# A nanobody against a Terrabacteria acyltransferase

The starting design was a 112-residue nanobody that met its target, an acyltransferase from the Terrabacteria group, mainly through CDR2, CDR3 and nearby framework. Nothing was measured in a binding experiment; all structures and outcomes here came from computational prediction.

Target sequence: MTKKFWYILYLIFGAHLPTSSRFSPAKKIRRFFSRRIVAYQGDNVNIEKNASFTPALKIGDWSGIGINCEVNGPVTIGKYVMMGPEVVIYTSGHNFERTDIPMQQQGSSETKPVFIDDDVWIGRRAIIMPGVHIGKGCVVGAGAVVTKDVPDYCVVGGVPAKILKRREENCNEGE

Starting nanobody: EVQLVESGGGLVQAGGSLRLSCVASGIAKLSDSIAWYRQPPGNERDWVATIHRDETYYADSVKGRFTVSRDNAKNTLYLQMNSLEPEDTATYYCWDRSKQIWGQGTLVTVSS

Residues are numbered sequentially along each chain, not by an antibody scheme. The nanobody's Trp47, Thr50, His52 and Tyr57 covered a hydrophobic patch formed by target Pro113 and Phe115. Around it, binder His52, Arg53, Glu55 and Asp60 made polar contacts with target Asp117, Asp118, Lys58 and Glu110, respectively. In CDR3, Trp95, Arg97, Ser98 and Gln100 engaged the target loop from Asp149 to Asp152, while Arg97 and CDR1's Ser33 rested against target His133.

Each variant was built on the best design so far and compared with it.

## The CDR2 and CDR3 contacts

The first variant, Y58P/R97Y, greatly reduced predicted binding. Binder position 58, in CDR2, had no steady target contact either way. Arg97 had formed a salt bridge with target Asp149 and a hydrogen bond to the Gly131 backbone; tyrosine lay against His133 and Asp149 but made neither bond. Losing the positive charge was a plausible cause, though proline may also have strained the backbone.

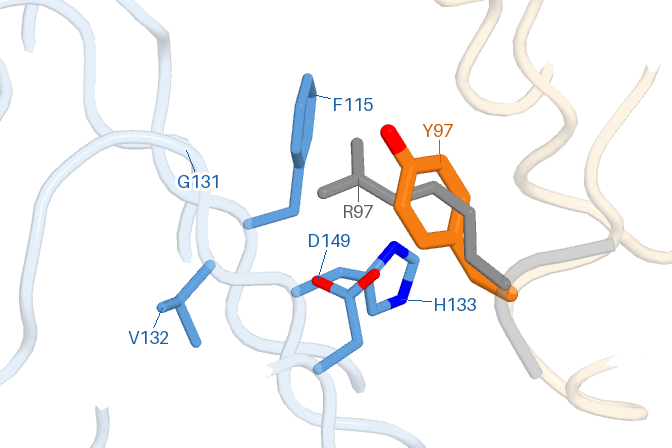
R97Y near target Gly131, His133 and Asp149, with the old side chain gray, the new one orange and target residues blue. Each close-up shows one of several predicted models, with close polar atoms joined by dashes; a bond that most other predictions lack is treated as absent in the text.

I27F/R53I was less likely to bind, by the model. Position 27 in CDR1 stayed off the target, while isoleucine at 53 gave up arginine's salt bridge to target Asp118 and gained nothing. A branched hydrocarbon offers a carboxylate little, but the two edits' effects could not be separated.

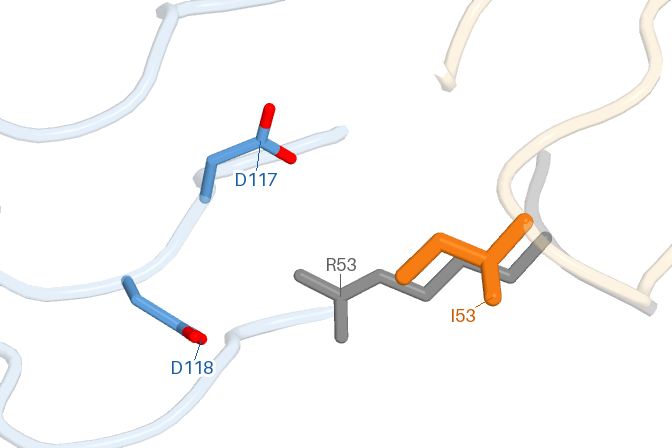
R53I beside target Asp117 and Asp118.

With E55D/T56P, predicted binding improved. The shorter aspartate kept the salt bridge to target Lys58, and binder Tyr57 gained a hydrogen bond to that lysine. Pro56 made no lasting contact, but its ring may have steadied CDR2. Both edits were carried forward.

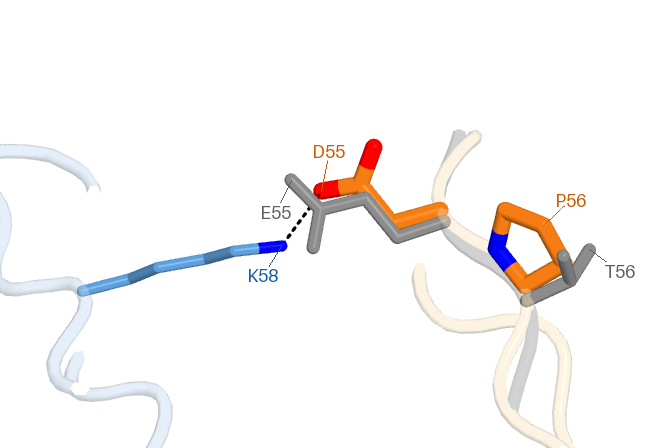
E55D and T56P near target Lys58.

Y57F/A59N sharply reduced predicted binding. Phenylalanine still covered target Pro113 and Phe115 but lacked the hydroxyl that had bonded to Lys58 and Thr76. Asn59 formed a hydrogen bond to target Glu110, which alanine had only grazed, while binder Asp60 lost its contacts there. Either rearrangement could have been costly.

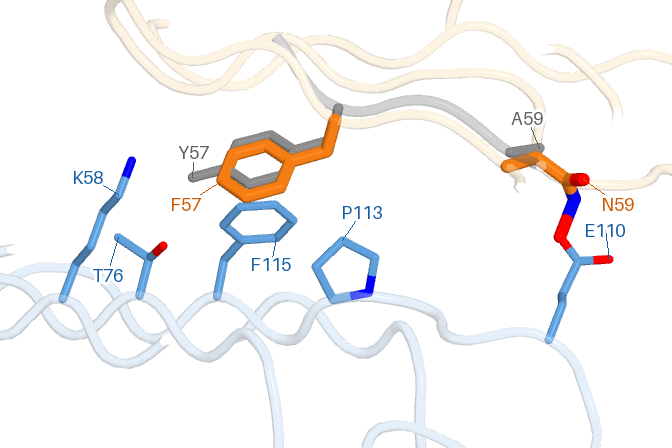
Y57F and A59N with target Lys58, Thr76, Glu110, Pro113 and Phe115.

## CDR1 and the rim of the interface

A28G/D32N left predicted binding essentially unchanged. Neither CDR1 position held a steady contact before or after, so removing a methyl group and a charge there apparently mattered little.

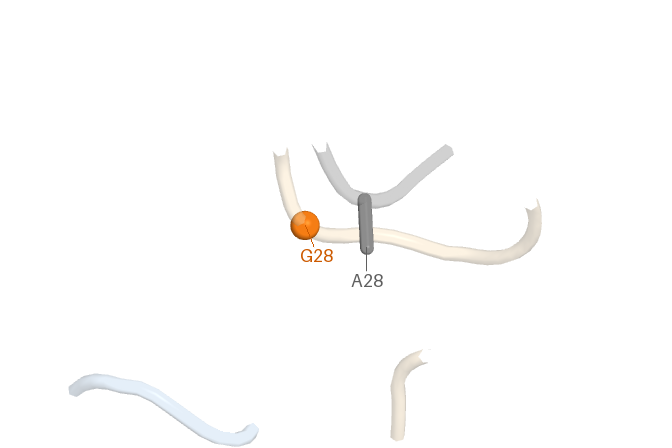
A28G, with no target residue near enough to draw.

The model rated A28G/S33N about as likely to bind as the best design so far. Gly28 again stayed clear of the target, and asparagine rested against target His133 as serine had, suggesting room for a somewhat larger polar group. Neither edit was kept.

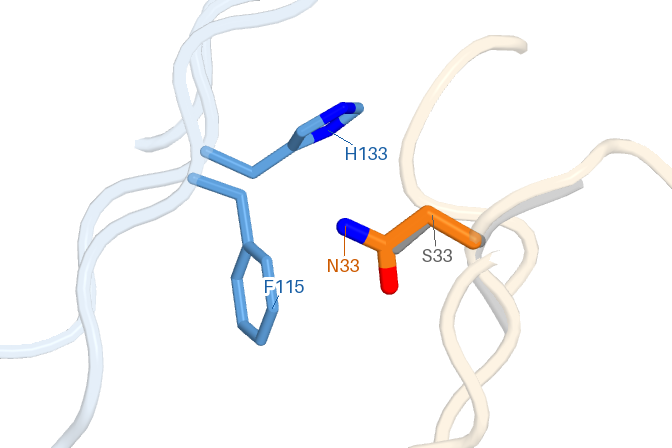
S33N next to target Phe115 and His133.

K29R/Q100G improved predicted binding and became the best design so far. Position 29 remained positive and away from the interface. In CDR3, Gln100 had lain against target Asp149 and Pro151 and bonded to the Asp149 backbone, whereas glycine only brushed Pro151. The contacts did not explain the gain, although glycine's flexibility may have eased the loop's fit.

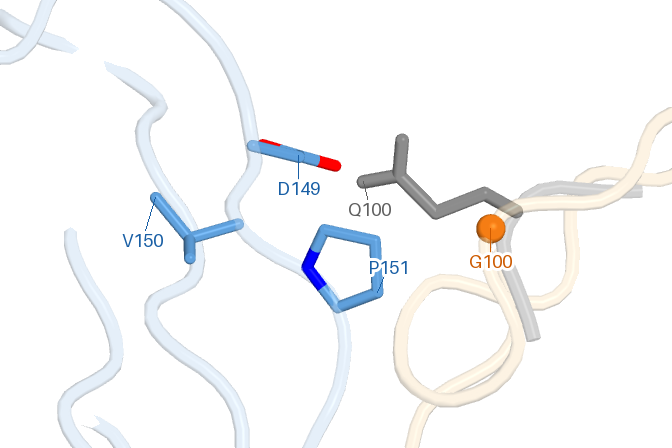
Q100G beside target Asp149, Val150 and Pro151.

I34M/D54G was more likely to bind, by the model, and both edits were retained. Neither position contacted the target steadily, but their neighbors changed: Ser33 gained a hydrogen bond to target His133, and Arg53 added a salt bridge to Asp117. Tyr57 lost its bond to target Lys58. The benefit was probably indirect, perhaps from repacking beneath CDR1 or removing a negative charge near the target's aspartates.

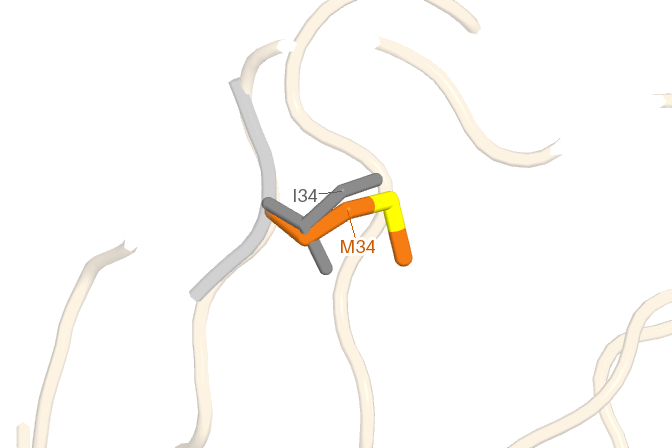
I34M, with no target residue close enough to show.

Predicted binding was reduced by S33T/G100A, which added a methyl group at each site. Threonine still touched target His133 but lost serine's hydrogen bond, possibly because branching turned its hydroxyl away. Alanine made firmer contact with target Pro151, without any net benefit.

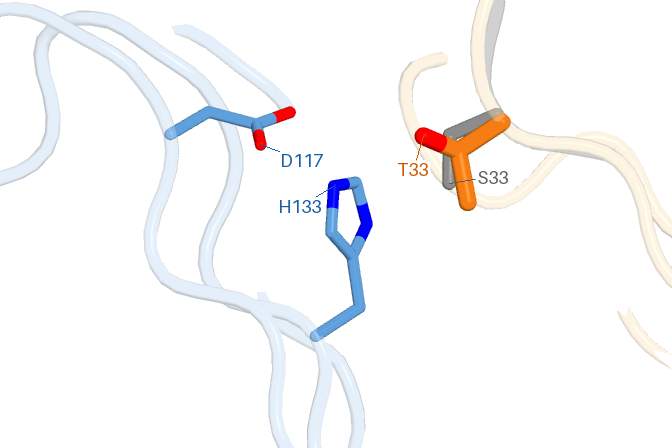
S33T near target Asp117 and His133.

## The hydrophobic patch and the acidic loops

T50S/Y57D caused a large drop in predicted binding. Both CDR2 positions lost contact with target Phe115, although Asp57 still reached Pro113. Trimming threonine's methyl group and exchanging an aromatic ring for a carboxylate probably left this nonpolar surface poorly covered.

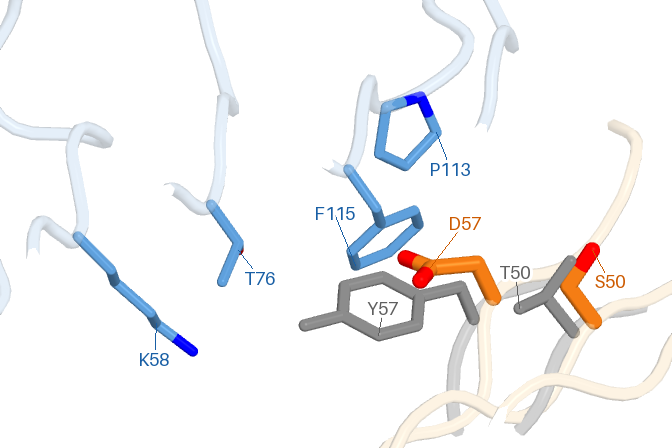
T50S and Y57D with target Lys58, Thr76, Pro113 and Phe115.

Y57F/S98L was far less likely to bind, by the model. Phe57 preserved the contacts with target Pro113 and Phe115. Ser98, however, had held target Asp152 through backbone and side-chain hydrogen bonds, and leucine abandoned these to lie against His133. Several other contacts loosened, suggesting that CDR3 had lost an anchor, though the missing tyrosine hydroxyl may have contributed.

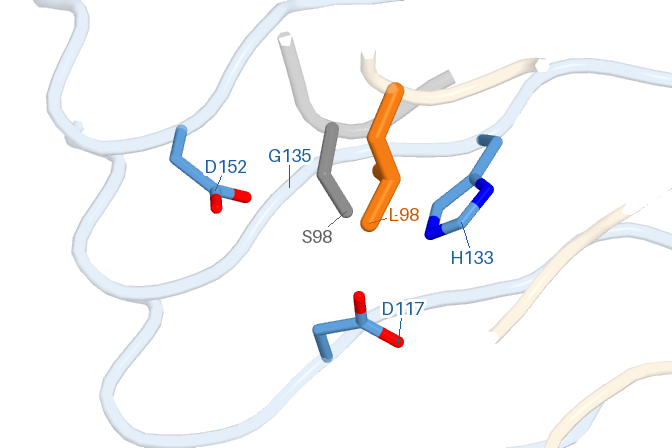
S98L among target Asp117, His133, Gly135 and Asp152.

For D55P/G100Y, predicted binding was again much reduced. Position 55 only skimmed target Lys58, before and after. Tyr100 lay against target Asp149 and Pro151 and bonded to the Asp149 backbone, but the Ser33 bond to His133 and the Arg53 bridge to Asp117 disappeared. A bulky ring, or consecutive prolines in CDR2, may have shifted the nanobody.

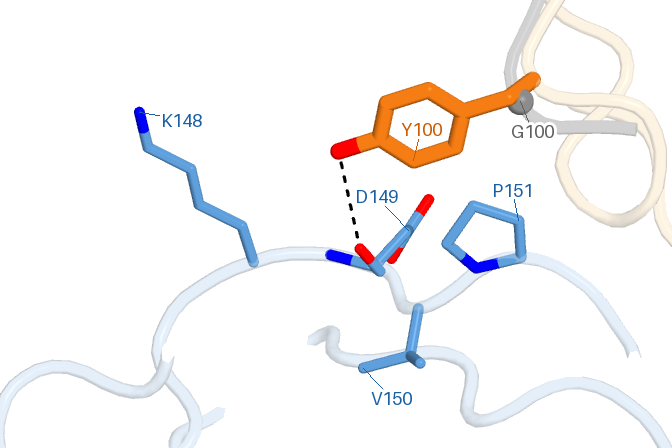
G100Y against target Lys148, Asp149, Val150 and Pro151.

D32N/R53Y made no appreciable difference to predicted binding. Position 32 stayed away from the target. Tyr53 gave up the salt bridges to target Asp117 and Asp118 and made only glancing contact with Asp117. Those bridges thus appeared dispensable, and charge alone was an unlikely explanation for the earlier isoleucine result.

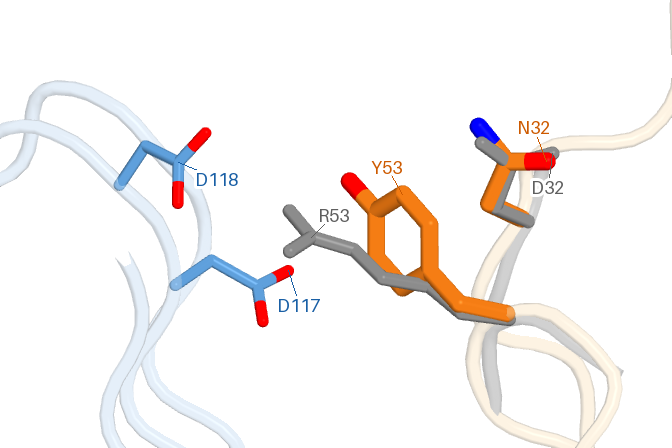
R53Y and D32N, shown with target Asp117 and Asp118.

S33G/S98K reduced predicted binding substantially. Glycine lost contact with target His133, and lysine, despite its complementary charge, touched Asp152 without reproducing serine's hydrogen bonds. Binder Arg97 also left target Gly131 and Asp149 to bond with Asp117 and His133. As with leucine at 98, a long side chain may have unseated CDR3.

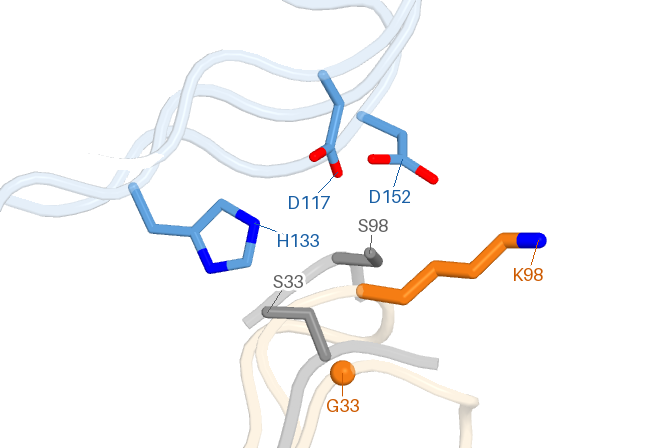
S98K and S33G near target Asp117, His133 and Asp152.

## The edge of CDR3 at target Pro151

Predicted binding held roughly level with R53Y/G100L. Tyr53 again forfeited the salt bridges, while leucine settled against target Asp149 and Pro151. Binder Tyr57 regained its bond to Lys58 and Arg97 added a backbone bond to His133, but Trp95 lost its packing against Asp149. Position 100 evidently had room for more than glycine.

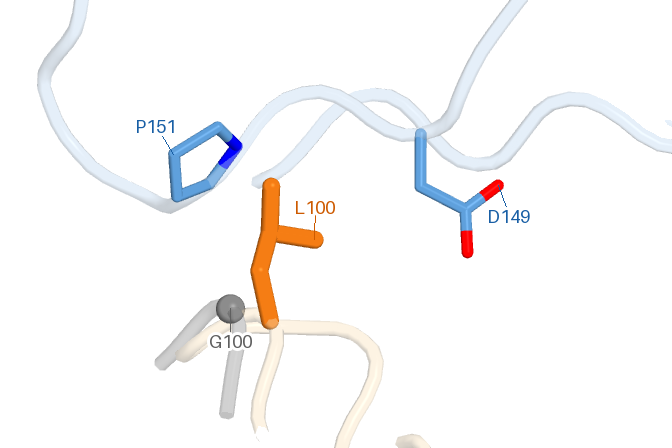
G100L beside target Asp149 and Pro151.

A59H/G100F was less likely to bind, by the model. Phenylalanine spread across target Asp149, Val150 and Pro151, and His59 pressed against Glu110. Meanwhile, binder Asp60 lost its backbone bond to Glu110, as it had with Asn59, and Ser33 lost its bond to His133. The larger side chains may have displaced more useful contacts than they supplied.

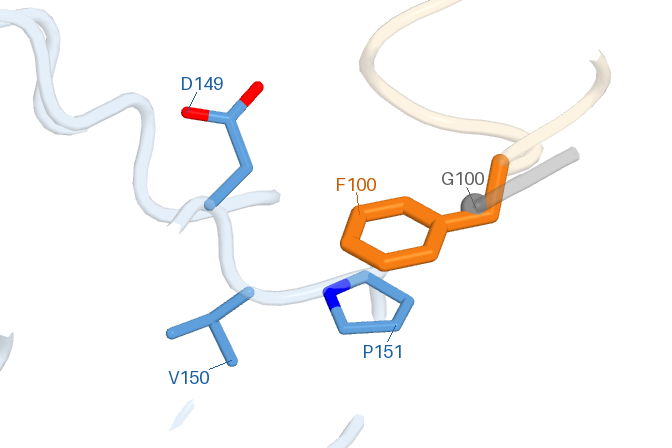
G100F against target Asp149, Val150 and Pro151.

R53Y/G100V left predicted binding about the same and was not adopted. Valine touched target Asp149 and Pro151 much as leucine had, and Tyr53 again made no salt bridge. This tolerance suggested that the earlier loss with S33T/G100A owed more to threonine than to alanine.

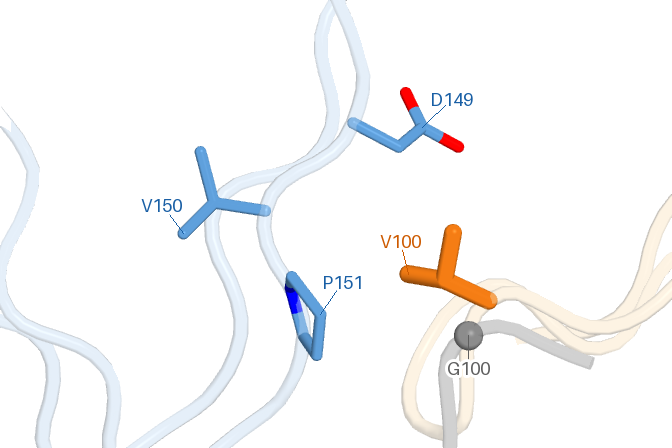
G100V beside target Asp149, Val150 and Pro151.

## The interface as a whole

The best design overall carried K29R/I34M/D54G/E55D/T56P/Q100G. By the model, it was far more likely to bind than the starting nanobody, and its interface was predicted with confidence.

Final nanobody: EVQLVESGGGLVQAGGSLRLSCVASGIARLSDSMAWYRQPPGNERDWVATIHRGDPYYADSVKGRFTVSRDNAKNTLYLQMNSLEPEDTATYYCWDRSKGIWGQGTLVTVSS

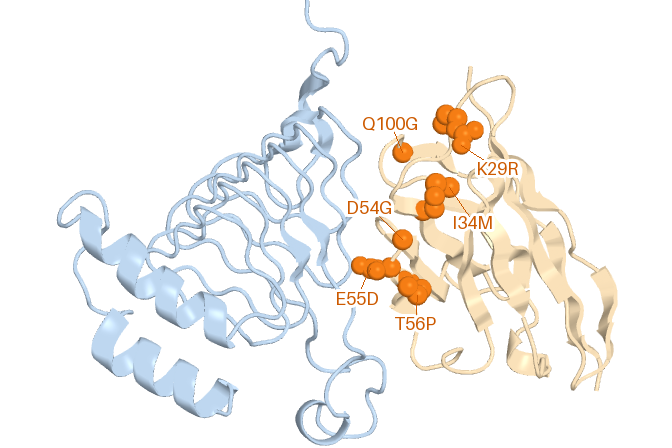
The final complex, with the target pale blue, the binder pale orange and side chains that differ from the start as orange spheres.

Because edits came in pairs, the preferences at single positions remained inferences. The predictions favored covering target Pro113 and Phe115 with aromatic and small nonpolar groups, supplied by binder Trp47, Thr50, His52 and Tyr57. Every variant that replaced Tyr57 fared much worse. The target's acidic loop was best served by well-placed hydrogen-bond donors: Trp95 and positively charged Arg97 at Asp149, and a small Ser98 at Asp152. Target His133 suited a small polar residue at binder position 33, and an alanine at 59 left Asp60 free to make its backbone bond with Glu110.

The rim was more permissive. Binder position 53 accepted arginine or tyrosine, and position 100 accepted glycine, valine or leucine. The predictions argued against long side chains at 98, a carboxylate at 57, loss of Arg97 and, less clearly, bulk at 59 or aromatic rings at 100. They favored keeping the central contacts intact while adjusting the residues around them, since all the retained edits lay at the margins of the interface or outside it.